# Reshaping a minibinder for ureidoglycolate hydrolase

Our target was ureidoglycolate hydrolase from the Terrabacteria group.

Target sequence: MARIPGKQFVNIRVIRGDESINSGVTMKLKIEDLTVESFAPFGEVITQPARGQDAQGPGWTWWGENHVMAGGDRNYAIGYLDLQPAELTFNWAERHMYSDELLIPMGGDCLVYVGPPDHPGEPDRLPDLERFRVFRLREGQGVLLGRGVWHGAPMALDEPLNVTVLLLKDTGKIDGHVVRFEDTPVQIERQDTGVNFSRR

Starting binder sequence: MSELEELERLYEAGDYDGMIRRMNELIEEDFDKYGDEFEEMAVKYAKKDEELKRKFKAALKDEDLWPVGYVARVAAQA

The two are predicted to dock like this:
């Protein structure tokens, strides 16, 4: 079983000659703004709701039950991810078929790369890398990744940060599906003028 | 009879749970064949049927039925 920090890989497979192998050797993805509409194929955006609050008091405002993680009889586990700035490239992805995954950045912004949950009957099938997208999560935002959605470790953009991760307990041991595409790594293009990301 | 005719009969009989389970089985069997077609079908039926729309939305959170929930995601959002 191969391991990446905070996650376990089970049944790692190298699929050769399969139609899932991406022929785009030097794929580049742009960083996109996180919106409910743009993220909908991959999951939900955790941010201040557009609707009126459910309750308020001195110094606080509350919106409840905007997002639900359904686990049936299974327990949740809360993980802690430490991110250091590194090269903005990825050559692997994973997915979980039975658990959502919540990612909440703390102390900074991060990038999340995602692929749609295609071919659910073939959990280990190589994804279509042309369908991957990269979103910037600002501090105060988060995402709830849907089941079957391809993803990897979030990436620090400019500064170190931590990410709170929530998913069903034991998911890495019993529901980890990891693929590698080391010959076709994906590059993430930094947006020019980082000043625009800091506005408002 | 085609799979679409089977699904239509389940819908006409009001067996929404049966329809959704059958769609899910087919999507898991052959996503390339059924994904886009069932997305279009889900939009068609859910526009006029709030119960079916609610069931598609619930499927997205279901441990076993989330594949059909994903395919029908546009219908559940409308």
């Amino acid at each position: 079983m191969a391991r990446i920090p905070g996650k376990q890989f089970v049944n790692i497979r190298v699929i050769r000659g399969d139609e899932s192998i991406n022929s785009g050797v030097t794929m580049k993805l742009k960083i996109e703004d996180l919106t409910v509409e743009s993220f909908a194929p991959f999951g939900e955006v955790i941010t201040q709701p557009a609707r009126g609050q459910d309750a308020q008091g001195p110094g606080w405002t509350w919106w409840g039950e905007n997002h639900v993680m359904a686990g049936g009889d299974r327990n949740y586990a809360i993980g802690y991810l430490d991110l250091q700035p590194a090269e903005l490239t990825f050559n692997w992805a994973e997915r979980h078929m039975y658990s959502d995954e919540l990612l909440i950045p703390m102390g900074g912004d991060c990038l999340v790369y995602v692929g749609p949950p295609d071919h659910p009957g073939e959990p280990d099938r190589l994804p279509d890398l042309e369908r991957f997208r990269v979103f910037r999560l600002r501090e105060g935002q988060g995402v709830l990744l849907g089941r079957g959605v391809w993803h990897g470790a979030p990436m620090a953009l400019d500064e170190p940060l931590n990410v709170t991760v929530l998913l069903l307990k034991d998911t890495g041991k019993i529901d980890g599906h990891v693929v590698r595409f080391e010959d076709t790594p994906v590059q993430i293009e930094r947006q020019d003028t980082g000043v625009n990301f800091s506005r408002r | 009879m085609s799979e679409l005719e089977e699904l239509e009969r389940l819908y006409e009989a009001g067996d929404y749970d049966g329809m959704i389970r059958r769609m899910n089985e087919l999507i898991e069997e052959d996503f390339d064949k059924y994904g886009d077609e069932f997305e279009e079908m889900a939009v068609k039926y859910a526009k006029k049927d709030e119960e079916l729309k609610r069931k598609f939305k619930a499927a997205l959170k279901d441990e076993d039925l989330w594949p059909v929930g994903y395919v029908a995601r546009v219908a559940a959002q409308a």

All structures and outcomes here were computed predictions, and none was measured.

## Step 1: Phe31Leu

One would expect the binder's Phe31Leu variant to bind far more weakly than the starting design. On helix 3, Phe31 had rested against the target's Asp118, His119 and Pro120. With leucine, the binder could not be placed confidently, suggesting that this loop preferred a broad ring to a short, branched side chain.

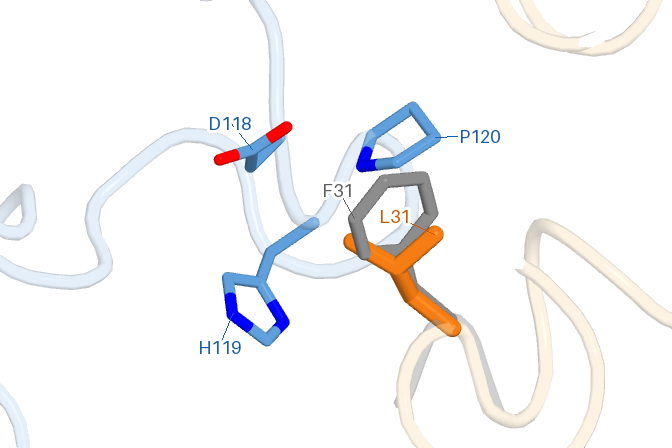
Phe31Leu laid onto the earlier pose, with the old side chain gray, the new one orange, and target Asp118, His119 and Pro120 blue. Each close-up shows one of several predicted models, with close polar atoms joined by dashes; only those that persist from model to model count as bonds in the text.

## Step 2: Arg73Trp

The Arg73Trp variant's predicted grip was far looser than the starting design's. Arg73, on binder helix 5, had only grazed target Ala40 and Pro41, yet no reliable complex emerged with tryptophan. Such light contacts did not explain so large a loss, though a rigid ring may have been hard to accommodate.

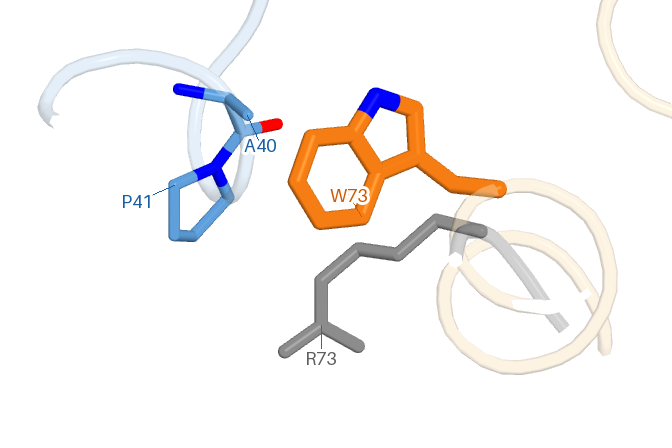
Arg73Trp laid onto the earlier pose, beside target Ala40 and Pro41.

## Step 3: Lys61Glu

Next came Lys61Glu, and modelled binding dropped sharply from the start. On binder helix 4, Lys61 had formed salt bridges with target Glu44 and Asp100, plus a hydrogen bond to the backbone of target Val68. Glutamate reversed the charge facing those acids, and repulsion probably explained the variant's uncertain placement.

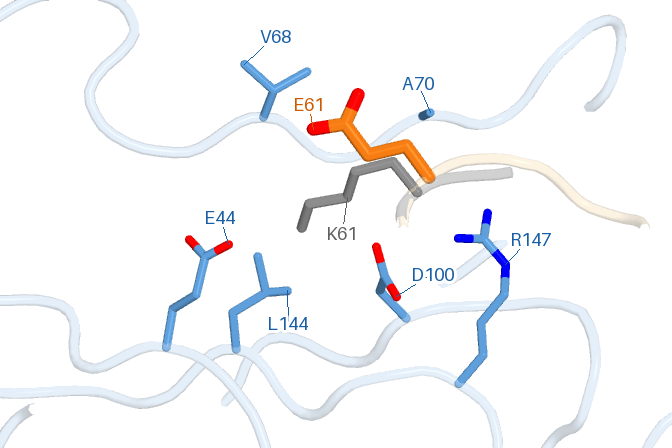
Lys61Glu with target residues including Glu44, Val68, Asp100 and Arg147.

## Step 4: Pro67Val

Pro67Val was evaluated against the starting design, and the prediction was strongly unfavorable. Pro67, on binder helix 5, had sat against target Pro120, while valine left no dependable arrangement. Proline offers both a compact ring and a constrained backbone, and either could have mattered.

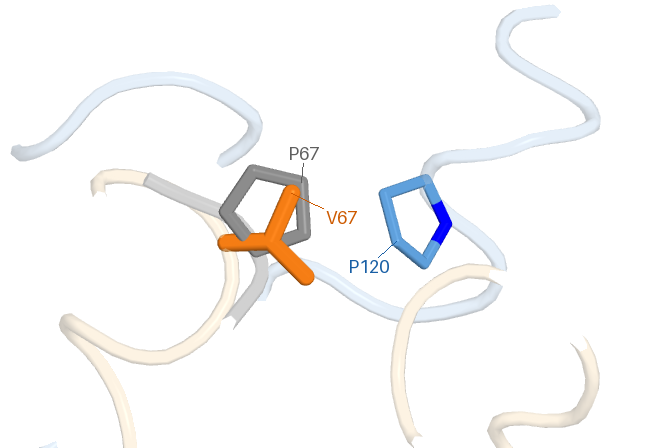
Pro67Val beside target Pro120.

## Step 5: Trp66Asp

With Trp66Asp, we would expect much weaker binding than at the start. Trp66, on binder helix 5, had nestled among target Met97, Pro117, Pro120, Arg147 and Gly148, hydrogen bonding to that methionine's backbone. The variant found no convincing fit, presumably because a small, charged aspartate could not cover the same surface.

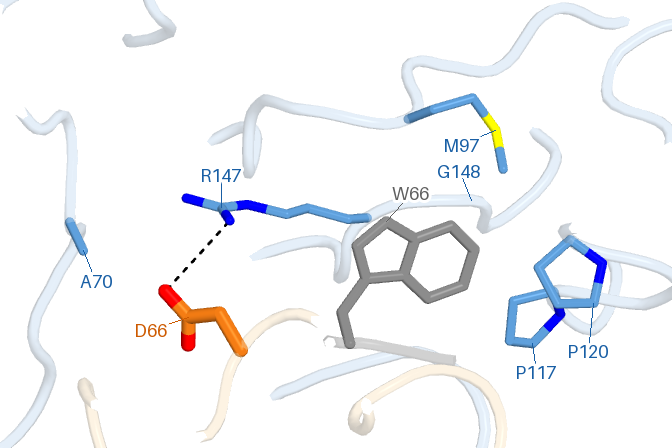
Trp66Asp among target residues including Met97, Pro117, Pro120, Arg147 and Gly148.

## Step 6: Tyr70Glu

The Tyr70Glu variant's computed hold was far looser than the starting design's. On binder helix 5, Tyr70 had leaned on target Pro41 and Pro117 and hydrogen bonded to target Asp118. With glutamate the binder's position became uncertain, perhaps because the prolines lost an aromatic partner and one acid now faced another.

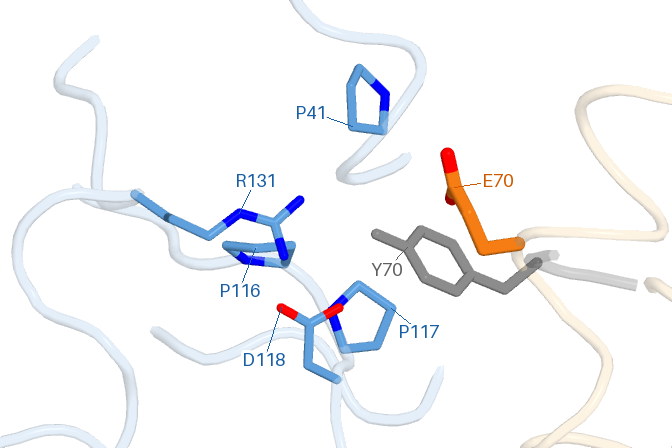
Tyr70Glu laid onto the earlier pose, near target Pro41, Pro116, Pro117, Asp118 and Arg131.

## Step 7: Leu60Glu

Leu60Glu was tried, and predicted binding fell steeply, leaving the starting sequence as the best design so far. Leu60, on binder helix 4, had only brushed target Arg147, which hardly explained why the variant lacked a trustworthy placement. The leucine may instead have supported the binder's own fold.

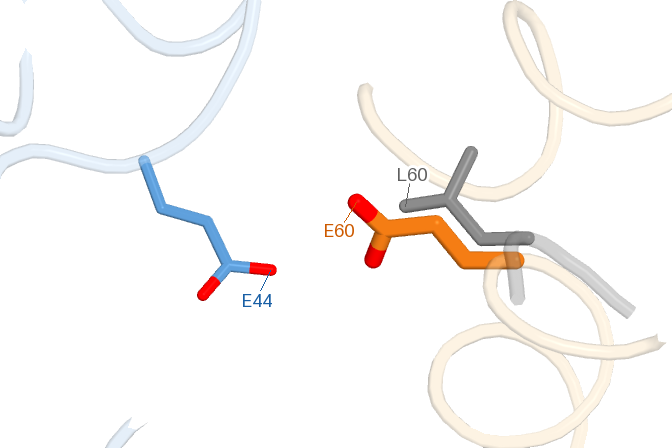
Leu60Glu with target Glu44.

## Step 8: Glu28Met

For Glu28Met, the computed verdict against the start was strongly favorable. Glu28, on binder helix 2, had scarcely reached target Pro120 and Gly121, whereas methionine settled against both. A flexible, nonpolar side chain plausibly suited this uncharged stretch of loop better than an acid did.

Notice that contacts were also lost: binder Lys61 gave up its backbone hydrogen bond to target Arg147, and binder Glu63 eased away from target Tyr98. Even so, this became the best design so far, and Met28 was carried forward.

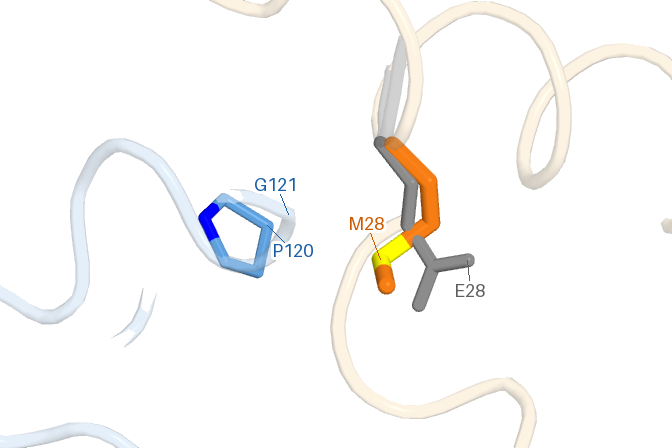
Glu28Met beside target Pro120 and Gly121.

## Step 9: Trp66Asp

One would expect Trp66Asp, now made in the Met28 design, to weaken binding greatly. The tryptophan had still lain among target Met97, Pro117, Pro120, Arg147 and Gly148, and aspartate again yielded no credible complex. Apparently the binder's new methionine could not compensate for losing that large ring.

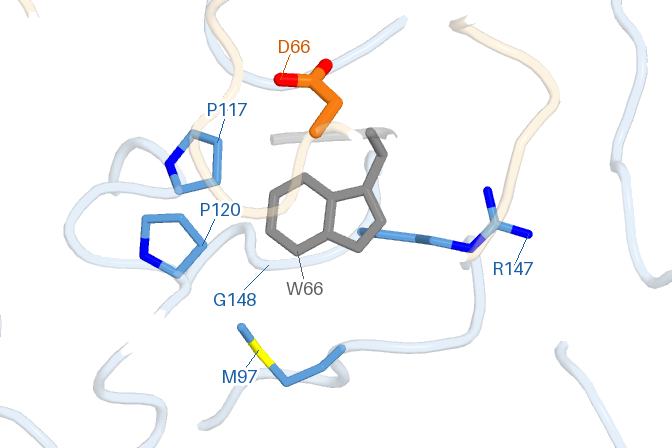
Trp66Asp laid onto the earlier pose, among target Met97, Pro117, Pro120, Arg147 and Gly148.

## Step 10: Tyr70Leu

The Tyr70Leu variant's modelled grip was much looser than that of the best design so far. The tyrosine had touched target Pro117 and hydrogen bonded to target Asp118, while leucine left the placement unresolved. Taken with the glutamate result, this suggested a need for the ring, its hydroxyl, or both.

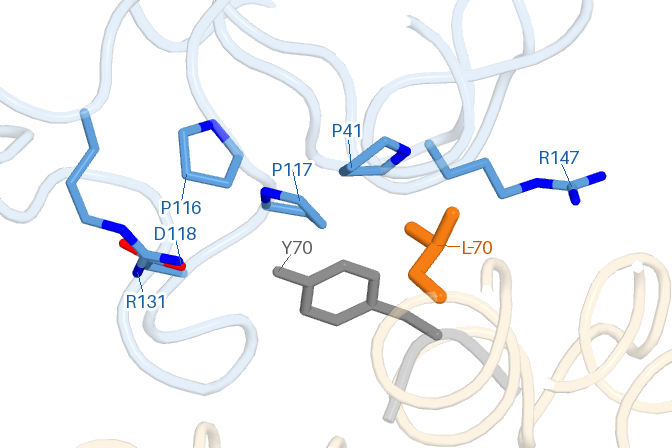
Tyr70Leu with target residues including Pro41, Pro117, Asp118 and Arg131.

## Step 11: Phe31Met

Then came Phe31Met, and predicted binding dropped below that of the Met28 design. Methionine kept contact with target Asp118 and Pro120 but lost target His119. Meanwhile, binder Tyr70 gained packing against target Pro41 and lost its hydrogen bond to target Asp118. As with leucine, being nonpolar seemed insufficient to replace the ring.

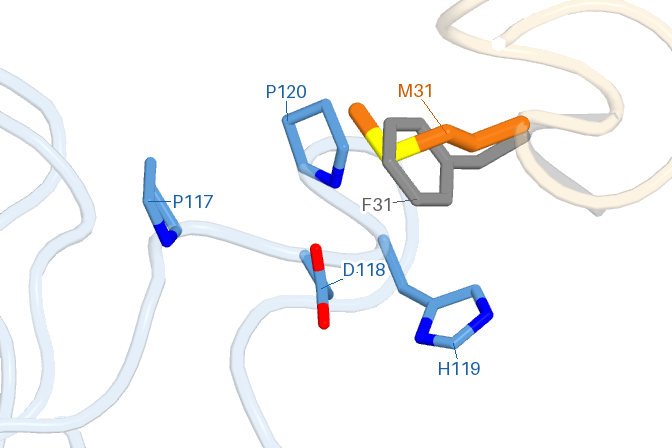
Phe31Met beside target Pro117, Asp118, His119 and Pro120.

## Step 12: Arg73Glu

Arg73Glu was assessed against the best design so far, and the prediction was heavily unfavorable. Here the arginine had lain against target Pro41, and the variant could not be positioned with confidence. Since tryptophan had also fared poorly, arginine's flexible reach or positive charge may have mattered.

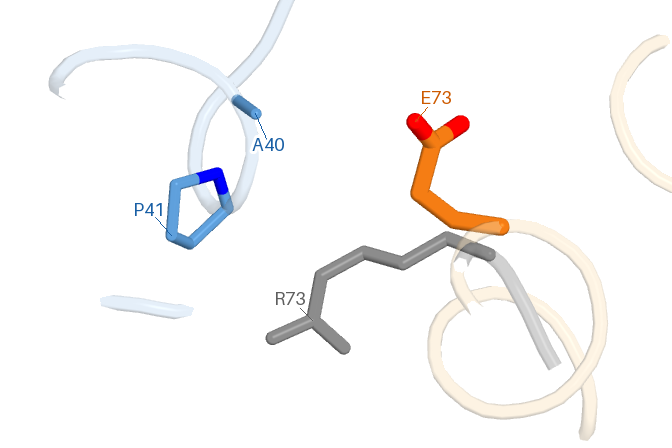
Arg73Glu laid onto the earlier pose, beside target Ala40 and Pro41.

## Step 13: Asp32Glu

We would expect the Asp32Glu variant to bind about as tightly as the best design so far. Asp32, on binder helix 3, had made a hydrogen bond to target His119 and a salt bridge with target Arg125. Glutamate only skimmed both, so keeping a negative charge nearby may have mattered more than exact geometry. Aspartate stayed.

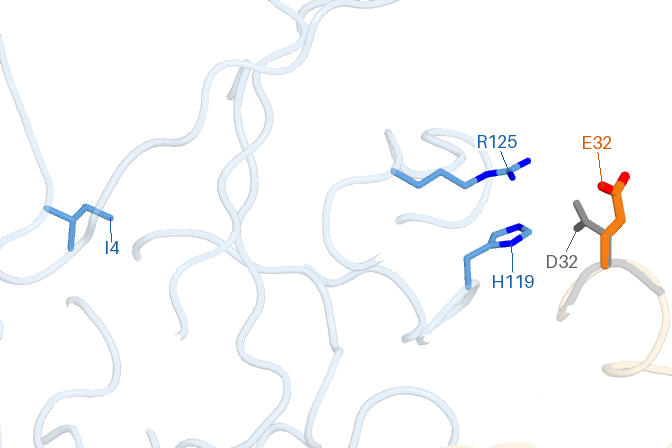
Asp32Glu with target Ile4, His119 and Arg125.

## Step 14: Asp32Tyr

The Asp32Tyr variant's predicted hold was far looser than the Met28 design's. Where aspartate had engaged target His119 and Arg125, tyrosine gave no well-defined complex. This change removed a charge and added bulk at once, and either could have contributed.

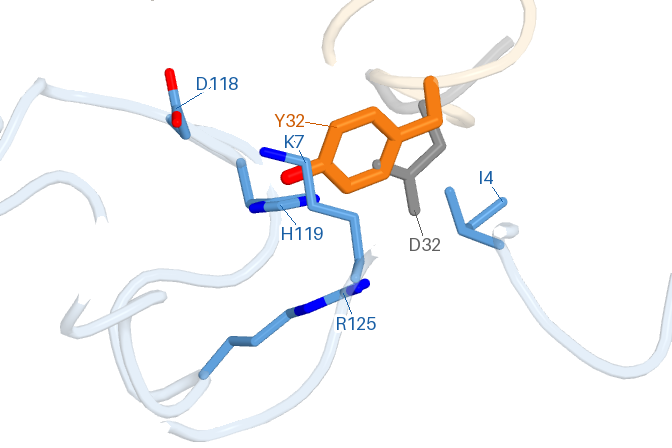
Asp32Tyr laid onto the earlier pose, near target Ile4, Lys7, Asp118, His119 and Arg125.

## Step 15: Leu60Glu

Leu60Glu was tried in the Met28 design, and computed binding fell sharply. Leucine had lightly touched target Arg147, while glutamate made no consistent target contact, and the binder shifted. Binder Glu63 gained packing against target Tyr98, but binder Tyr70 lost its hydrogen bond to target Asp118, and binder Arg73 slipped off target Pro41. This hinted that the leucine helped position other parts of the interface.

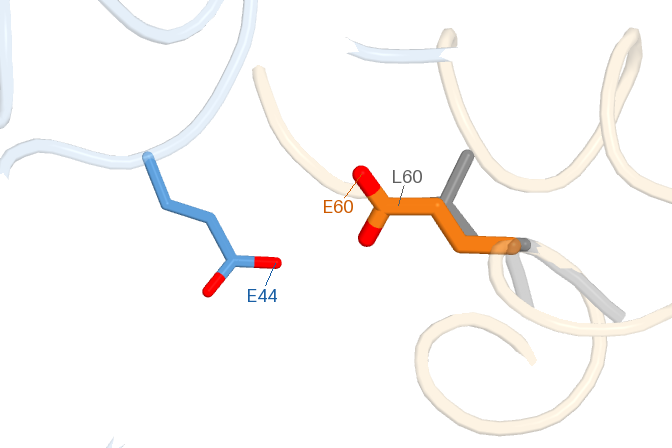
Leu60Glu shown with target Glu44.

## Step 16: Ile27Lys

For Ile27Lys, the modelled verdict against the best design so far was strongly unfavorable. Ile27, on binder helix 2, had made only glancing contact with target Pro120, too little to explain why lysine left the complex in doubt. A charge there may have disturbed packing between the binder's helices.

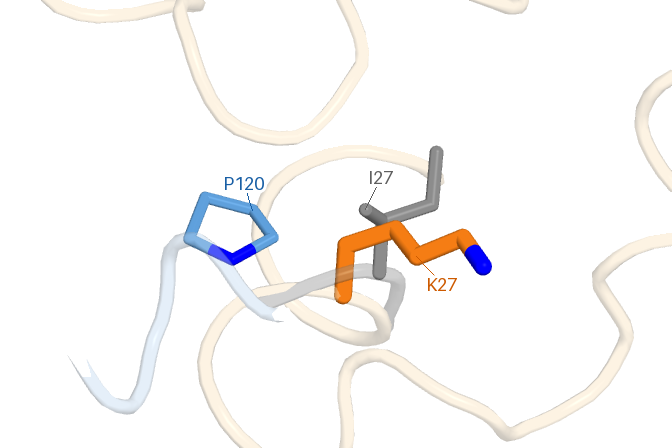
Ile27Lys laid onto the earlier pose, beside target Pro120.

## Step 17: Asp32Met

One would expect Asp32Met to bind more weakly than the best design so far. Methionine rested against target His119, but lacked aspartate's hydrogen bond to it and the salt bridge with target Arg125. Among the replacements here, only glutamate had held level, which pointed toward a preference for an acid.

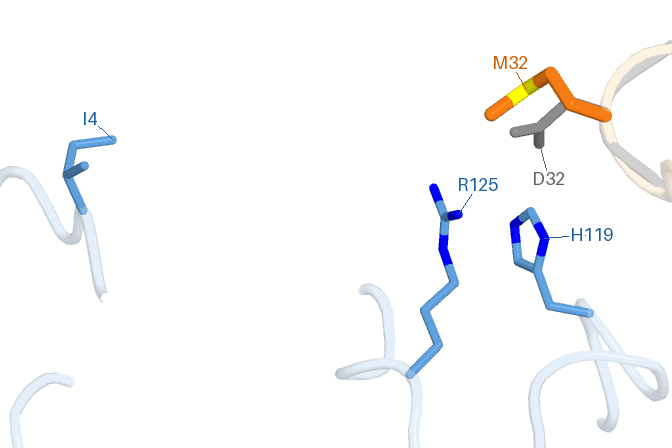
Asp32Met with target Ile4, His119 and Arg125.

## Step 18: Glu63Leu

The Glu63Leu variant's predicted grip was tighter than that of the best design so far. In the binder loop before helix 5, Glu63 had hardly touched target Tyr98. Leucine instead tucked against target Ala70 and Arg147, plausibly suiting the alanine's methyl group and the arginine's hydrocarbon stem.

The effects spread further. Binder Asp36 gained a salt bridge with target Arg131, binder Phe31 traded target His119 and Pro120 for Pro116 and Pro117, and binder Met28 lost target Gly121. Some of the benefit may therefore have come from this rearrangement. Leu63 was kept.

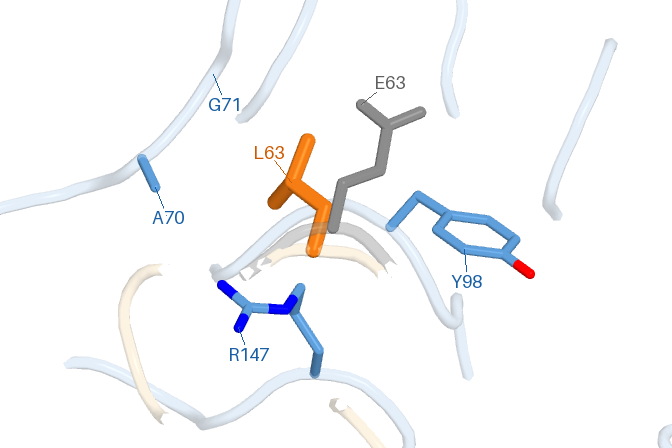
Glu63Leu with target Ala70, Gly71, Tyr98 and Arg147.

## What the predictions favored

The best design overall carried Glu28Met and Glu63Leu. Its interface was modelled with confidence, and it was predicted to bind far better than the start.

Final binder sequence: MSELEELERLYEAGDYDGMIRRMNELIMEDFDKYGDEFEEMAVKYAKKDEELKRKFKAALKDLDLWPVGYVARVAAQA

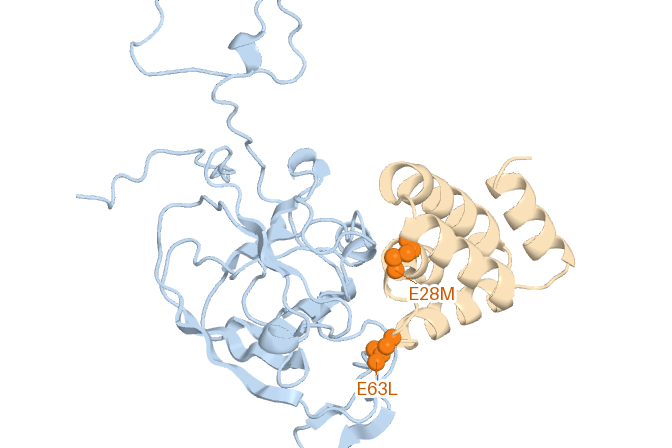
The whole final complex, with the target pale blue, the binder pale orange, and the Glu28Met and Glu63Leu side chains as orange spheres.

So what did this target want? The predictions favored rings and nonpolar side chains around its proline-rich loop from Pro116 to Pro120. The binder supplied aromatic Phe31, Trp66 and Tyr70, compact Pro67 and flexible Met28. Nonpolar Leu63 extended the binder's coverage to target Ala70 and Arg147.

Around that core, they favored an acid at binder position 32, near target His119, and arginine at binder position 73, which ended up hydrogen bonded to the backbone of target Pro41. Binder Asp36 and Tyr70 both made polar contacts with target Arg131 in the final complex, although Asp36 was never itself varied.

The predictions argued against replacing the binder's interface rings, reversing the charge of its Lys61 or Arg73, or putting bulky aromatics at its positions 32 and 73. They also favored keeping binder Ile27 and Leu60 nonpolar: both had only grazed the target, yet the charges tried there carried a large predicted cost.